# Designing a minibinder against a Bacteroidota nucleotidyltransferase domain

The target is a nucleotidyltransferase domain-containing protein from Bacteroidota.

Target sequence: MKTNSLNKEKVIALIKQNKKKLVEFGVEEIGLFGSFAIGNETENSDVDILVNLNKNKKTFRIFLSPNYFLGRLFGKKVDLVTKQSLSSFIGSHILKSTIYVPFND

Starting binder sequence: MEDLSKEELQEMMKEDLRVAKKMAAIGMGLSKSEIRKILANFRKIVEKYPEFQDYLDEMVEFFEKQ

Predicted structure:
Amino acid sequence: MKTNSLNKEKVIALIKQNKKKLVEFGVEEIGLFGSFAIGNETENSDVDILVNLNKNKKTFRIFLSPNYFLGRLFGKKVDLVTKQSLSSFIGSHILKSTIYVPFND
Amino acid sequence: MEDLSKEELQEMMKEDLRVAKKMAAIGMGLSKSEIRKILANFRKIVEKYPEFQDYLDEMVEFFEKQ
Repeated sequence: MKTNSLNKEKVIALIKQNKKKLVEFGVEEIGLFGSFAIGNETENSDVDILVNLNKNKKTFRIFLSPNYFLGRLFGKKVDLVTKQSLSSFIGSHILKSTIYVPFND
Repeated sequence: MEDLSKEELQEMMKEDLRVAKKMAAIGMGLSKSEIRKILANFRKIVEKYPEFQDYLDEMVEFFEKQ
């Protein structure tokens, strides 16, 4: 039976299965935050993703954008936040409550 | 020492505001210590670029309502 509900465990699994593609986009770190991370997501919730990008890859090609890729992967709207677009203070706060998905397992 | 452009600083202020509000809405708001540091950073940016005052005012107003 195919479930129609996306949850934190499925998001994490999909990210892990696609690590090579994310590294090609320049993603060094990726994490899930927001309602999916704390388990109170609704049908209309965005998937909130925090990324740390390699400084040599600060600009994305549109067709290779991680936002576009992740949206197709999850079948839901993705709110992609780059650590580089935030102050270190907000970035550090988010990481404390973020479900980090390591790339080296 | 900051090498961020005016445009990068503007984007940072806008994203800090948006994300702070999002985190508070789900019960994961910033601590008082984190708030003080963010506001100090915004004040430094506005000293250099007074046209960004509205972002600082919005952040102050937001945290006062928390």

Every structure and every effect on binding described here comes from computation, and none has been measured.

## 1. D16->W and E34->W

The first candidate combines D16->W in helix 1 with E34->W in helix 2. By the score it is far inferior to the template, the best design so far, which is initially the starting binder. Binder D16 hydrogen-bonds to target S87, including its backbone, while binder E34 hydrogen-bonds to target H93 and forms a salt bridge with target K96. Tryptophan lacks the acceptor oxygens these interactions use, a likely reason the candidate cannot be placed reliably on the target.

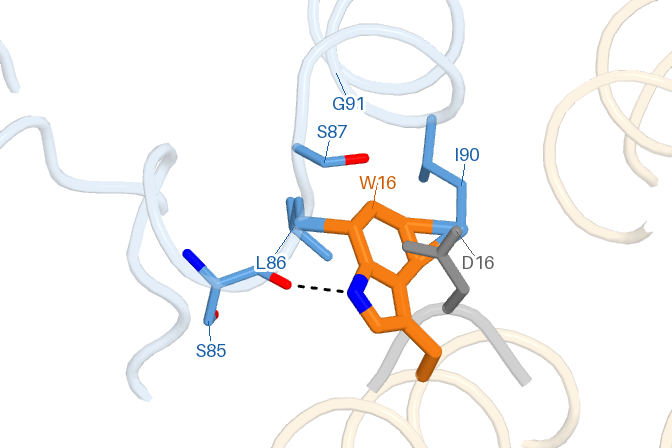
D16->W near target S87 and I90, with the old side chain gray, the new one orange and target residues blue. Throughout, dashed lines are the polar contacts of just the one model drawn; the text goes by what most predictions agree on, which may be fewer bonds.

## 2. E15->R and I38->L

Together, E15->R in helix 1 and I38->L in helix 2 are predicted to be harmful. In the template, binder E15 rests against target S85, and binder I38 against target F89 and I90. One replacement reverses a charge and the other shifts a hydrophobic branch. Without a dependable model of the new complex, the contacts cannot say which matters.

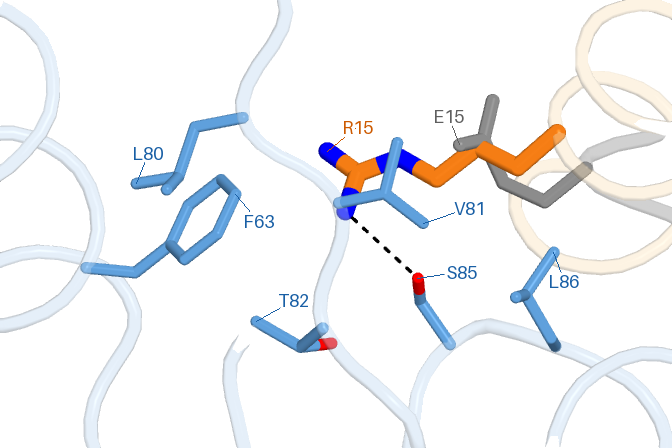
E15->R beside target V81, S85 and L86.

## 3. E34->Y and I38->L

Pairing E34->Y with I38->L, both in helix 2, is predicted to destabilize the complex severely, and the binding arrangement becomes uncertain. Tyrosine can hydrogen-bond but cannot reproduce the salt bridge from binder E34 to target K96. That may explain the larger penalty than in candidate 2, which shares the leucine.

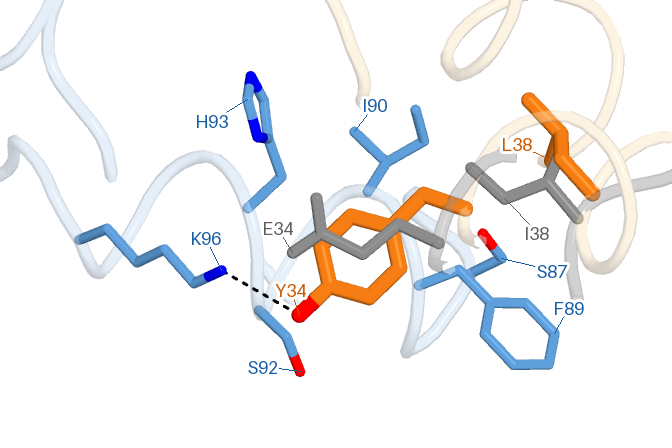
E34->Y and I38->L with target F89, I90, H93 and K96.

## 4. V19->F and L30->H

With V19->F in helix 1 and L30->H in the following loop, the candidate is far inferior by the score. Binder V19 nestles among target V81, L86, I90 and I94, and binder L30 lies against target I90 and H93. The new contacts are unresolved, but phenylalanine may crowd the first site, and histidine may be too polar for the second.

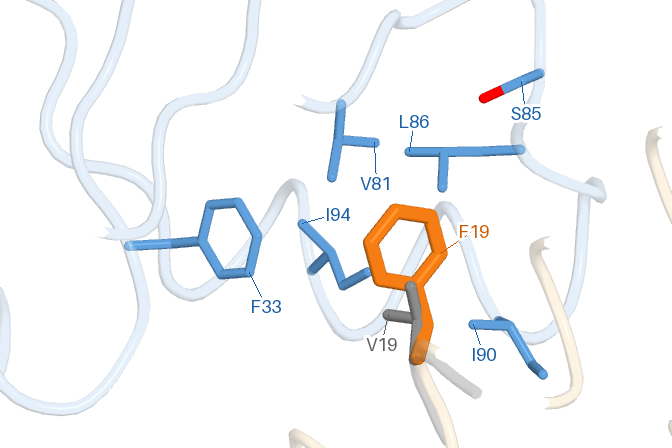
V19->F among target V81, L86, I90 and I94.

## 5. M1->F and I26->R

The replacements M1->F, at the binder's N-terminus, and I26->R, in helix 1, are predicted to be very harmful. Binder M1 has no lasting contact with the target, whereas binder I26 sits against target G34 and I38. Bringing a long, charged side chain to that nonpolar spot is the likelier cause, though no trustworthy placement emerges to support this.

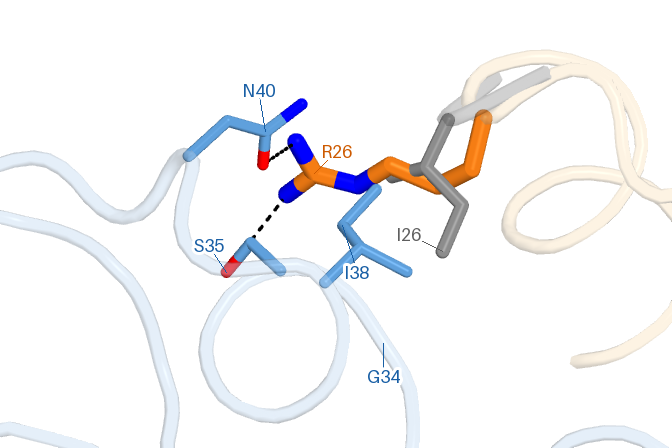
I26->R near target G34, S35, I38 and N40.

## 6. M12->T and K22->N

Two helix 1 replacements, M12->T and K22->N, are predicted to destabilize the complex greatly. Binder M12 lies along target L86 and S87, and binder K22 forms salt bridges with target D48 and D79. Threonine offers less hydrophobic reach, and asparagine has no charge to complement the acids. Either loss could explain why the candidate finds no clear orientation.

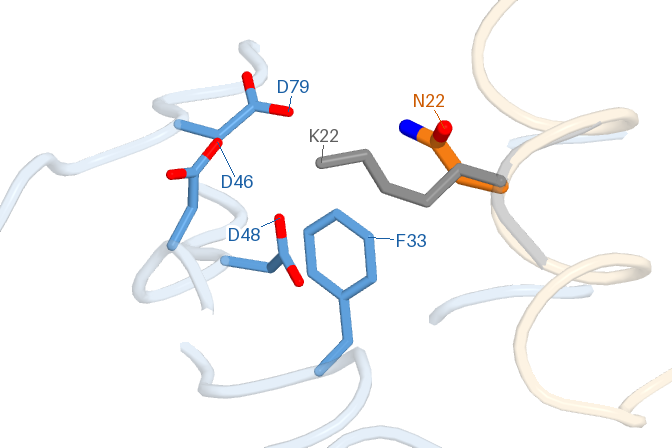
K22->N, laid onto the template's pose, with target D46, D48 and D79.

## 7. K22->S and G29->P

This candidate carries K22->S in helix 1 and G29->P in the loop, and is far inferior by the score. Its position on the target is uncertain, but serine, like asparagine, cannot form salt bridges with target D48 and D79. Binder G29 only grazes target H93, yet proline could still cost something by restricting the loop's backbone.

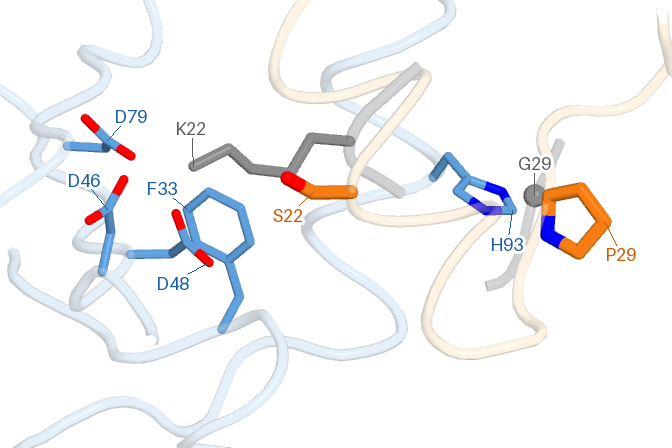
K22->S and G29->P with target D48, D79 and H93.

## 8. M23->I

On its own, M23->I in helix 1 is predicted to be harmful. Binder M23 reaches target F33 and H93, while the isoleucine's contacts cannot be assigned. Both residues are hydrophobic, so shape probably matters: methionine is long and flexible, whereas isoleucine is shorter and branches close to the backbone.

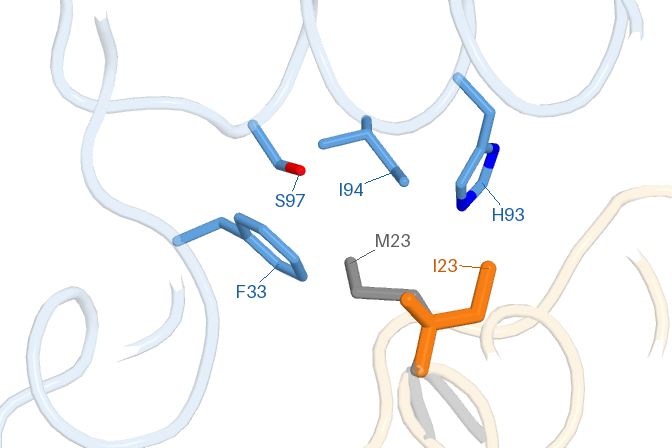
M23->I beside target F33, H93 and I94.

## 9. M12->I and D16->L

Making M12->I and D16->L in helix 1 is predicted to destabilize the complex strongly, and no reliable bound structure results. Leucine resembles aspartate in outline, but its side chain cannot hydrogen-bond to target S87. Isoleucine may also fit less well than binder M12 against target L86 and S87, so the blame cannot be divided.

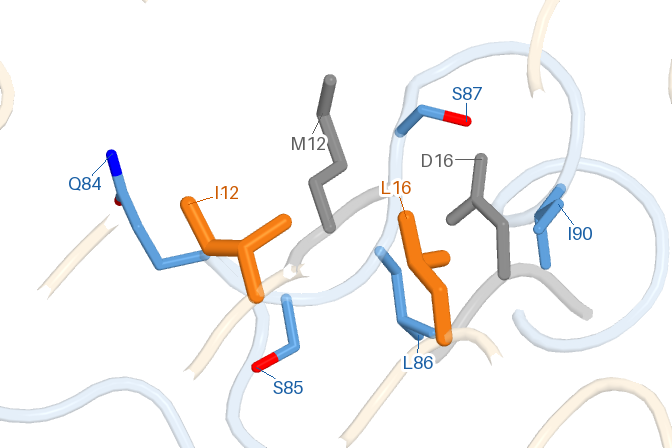
D16->L and M12->I near target L86, S87 and I90.

## 10. E15->Y and V19->F

E15->Y and V19->F add two aromatic rings to helix 1, a change predicted to be highly harmful. The template residues meet target S85 and the hydrophobic patch around target L86 and I90, respectively. Where the rings would sit is unclear. Both candidates with F19 fare badly, which suggests limited room there, although neither tests it alone.

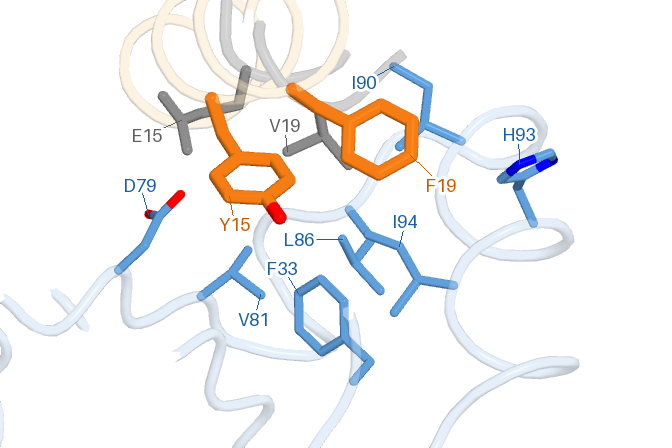
V19->F and E15->Y with target V81, L86, I90 and I94.

## 11. E15->S and I38->K

The candidate with E15->S in helix 1 and I38->K in helix 2 is inferior by the score. Serine shortens the side chain that touches target S85, and lysine puts a charge where binder I38 meets the nonpolar target F89 and I90. Burying an unpaired charge is usually costly, but with the new geometry unsettled this remains an inference.

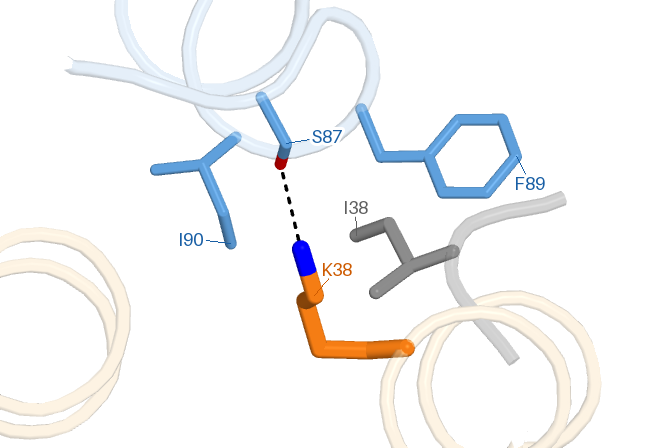
Binder I38->K beside target S87, F89 and I90.

## 12. R18->N

The single replacement R18->N in helix 1 is predicted to destabilize the complex severely. Binder R18 forms a salt bridge with target D79, and with the short, neutral asparagine the binder has no well-defined placement. Because nothing else changes, the penalty belongs to this position, most plausibly to the lost charge pair.

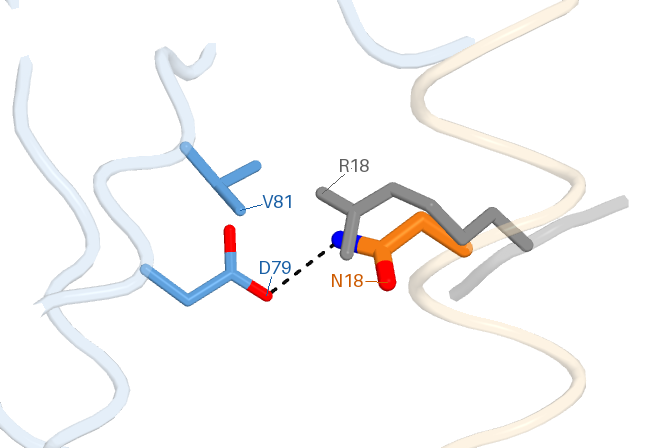
R18->N with target D79 and V81.

## 13. M28->L

In the loop after helix 1, M28->L is predicted to be helpful, and this candidate becomes the template. Like the methionine, binder L28 leans on target I38 and hydrogen-bonds through its backbone to target H93. These unchanged contacts do not explain the gain. Leucine may simply cover the same surface with less flexibility to give up.

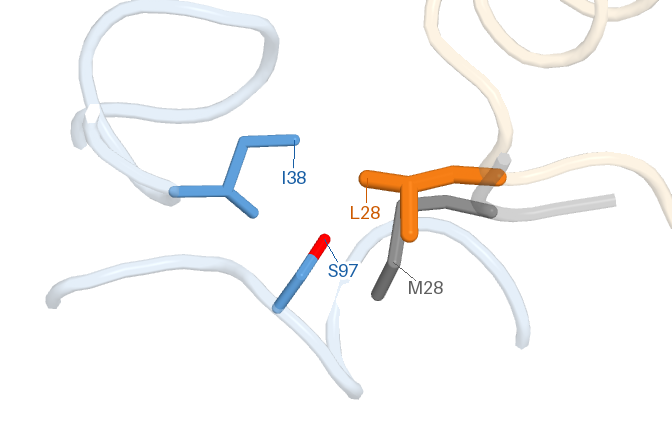
M28->L beside target I38 and S97.

## 14. E11->F and D16->E

Adding E11->F and D16->E to helix 1 of the new template is predicted to be very harmful, and leaves the bound arrangement in doubt. Binder E11 only brushes target S85. Glutamate at 16 keeps the charge but adds a carbon, which may misalign the hydrogen bonds to target S87. The phenylalanine could also contribute.

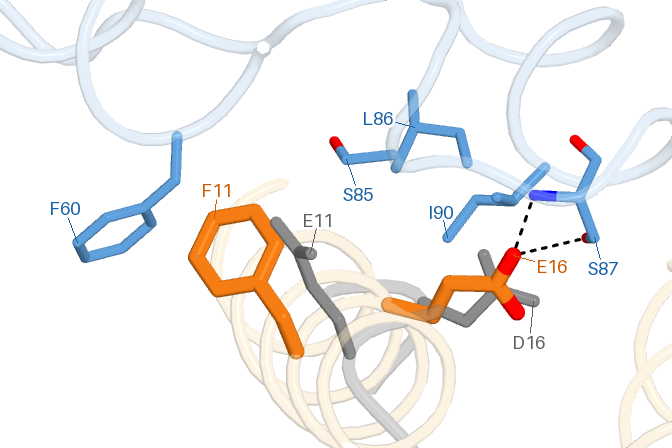
D16->E and E11->F near target S85, S87 and I90.

## 15. N41->H and K65->N

N41->H in helix 2 and K65->N in helix 3 give a candidate that is superior by the score, so both join the template. Binder H41 keeps the contact with target F89, perhaps offering that ring a broader face than asparagine does. Binder position 65 makes no steady contact before or after, and binder M23 loses touch with target H93. The histidine is the more plausible contributor, but its effect is not isolated.

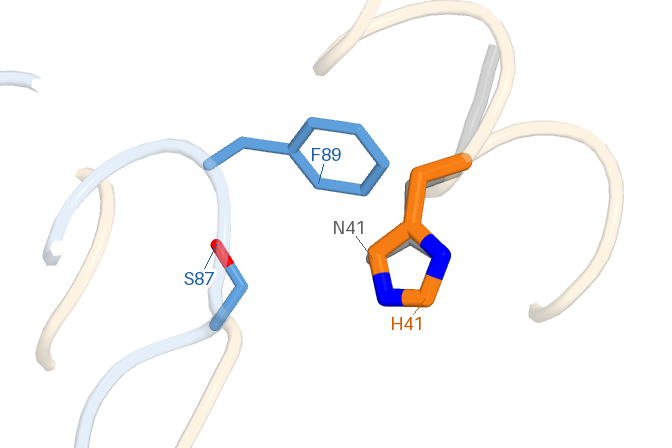
N41->H beside target S87 and F89.

## 16. M12->A and E34->H

The combination of M12->A in helix 1 and E34->H in helix 2 is predicted to destabilize the complex greatly. Alanine removes most of the side chain that covers target L86 and S87. Histidine, like tryptophan and tyrosine earlier, offers no negative charge to target K96. Both losses are plausible causes, though the candidate's own contacts cannot be established.

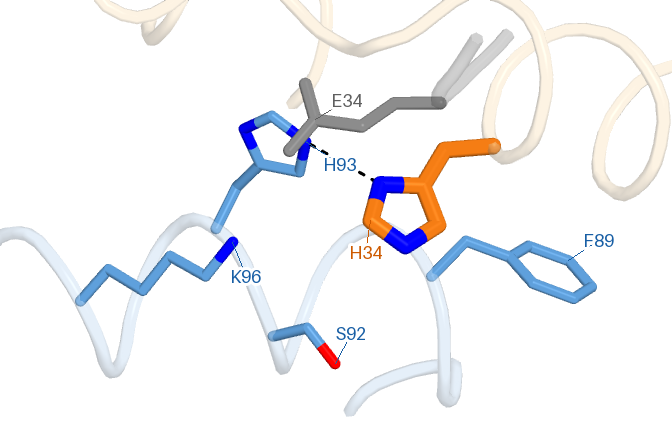
E34->H with target F89, H93 and K96.

## 17. E11->K and K22->F

With E11->K and K22->F in helix 1, the candidate is far inferior by the score and has no convincing placement. In the current template, binder K22 forms salt bridges with target D46, D48 and D79. Phenylalanine cannot complement this acidic cluster, and a lysine at the peripheral position 11 appears to be no substitute.

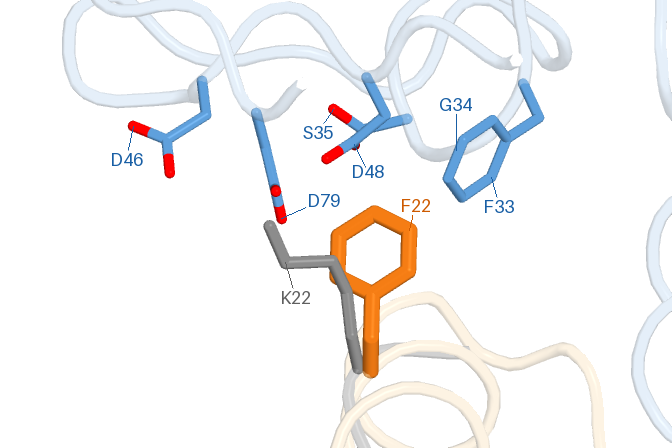
K22->F, laid onto the template's pose, near target D46, D48 and D79.

## 18. I38->L and F42->W

In helix 2, I38->L and F42->W are together predicted to stabilize the complex, and both are carried forward. Binder L38 retains the contacts with target F89 and I90, while W42 just reaches target S87, where F42 had no steady partner. Elsewhere, binder M12 gains contact with target S85 and binder E15 with target L86, suggesting a small shift in seating. Candidates 2 and 3 also contain L38, so their penalties may stem from the accompanying replacements, or the leucine may depend on its new neighbours.

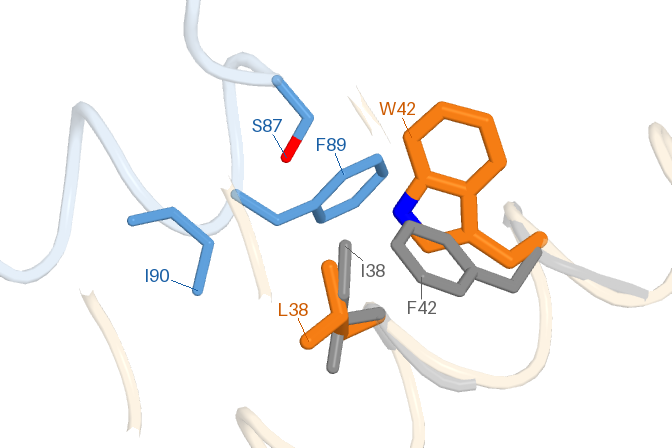
Binder I38->L and F42->W with target S87, F89 and I90.

## 19. D16->S and L28->F

D16->S in helix 1 with L28->F in the loop is predicted to be very harmful. Binder S16 keeps a hydrogen bond to the backbone of target S87, but loses aspartate's other hydrogen bond and its close fit against target S87 and I90. Binder F28 keeps the leucine's contacts and adds target S97.

Nearby, binder V19 trades target I90 for I94, binder M23 loses target I94, and binder G29 gains a backbone hydrogen bond to target H93. The losses at position 16 may outweigh the additions, though the larger ring could also disturb the fit.

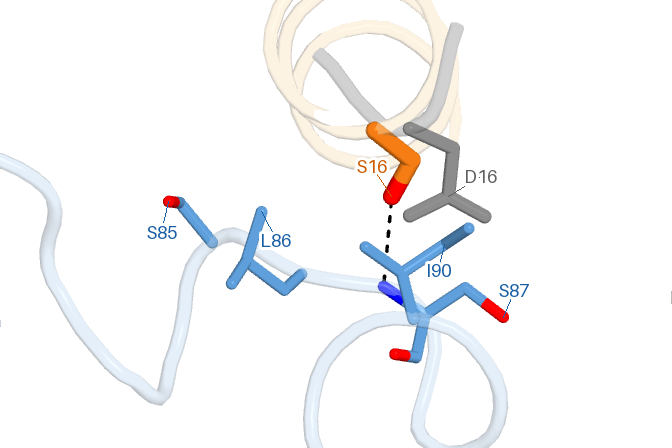
D16->S near target S85, L86, S87 and I90.

## The final design and what the target wants

Candidate 18 is the overall best, far superior to the starting binder by the score. It carries M28->L, I38->L, N41->H, F42->W and K65->N.

Final sequence: MEDLSKEELQEMMKEDLRVAKKMAAIGLGLSKSEIRKLLAHWRKIVEKYPEFQDYLDEMVEFFENQ

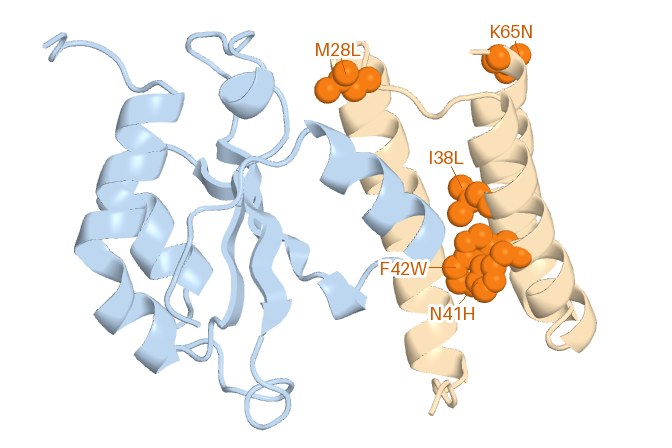
The whole final complex, with the target pale blue, the binder pale orange and side chains that differ from the start as orange spheres.

The predictions favor keeping the binder's charged anchors. Long, positive side chains at binder 18 and 22 complement the acidic cluster of target D46, D48 and D79. A short aspartate at binder 16 suits target S87, and glutamate at binder 34 serves target H93 and K96. Of these anchors, only R18 is tested alone.

Around them, the predictions favor hydrophobic side chains of the right shape: flexible methionines at binder 12 and 23, a compact valine at 19, isoleucine at 26 and leucines at 28, 30 and 38. Together these cover target F33, I38, L86, F89, I90 and I94. Binder L28 is the only isolated improvement, while H41, facing target F89, and W42 are each favored as part of a pair.

The changes to avoid, by these predictions, are neutralizing or resizing the charged anchors, shortening the methionines at 12 and 23, putting a large ring at 19, and bringing charged or polar side chains to the hydrophobic contacts at 26, 30 and 38.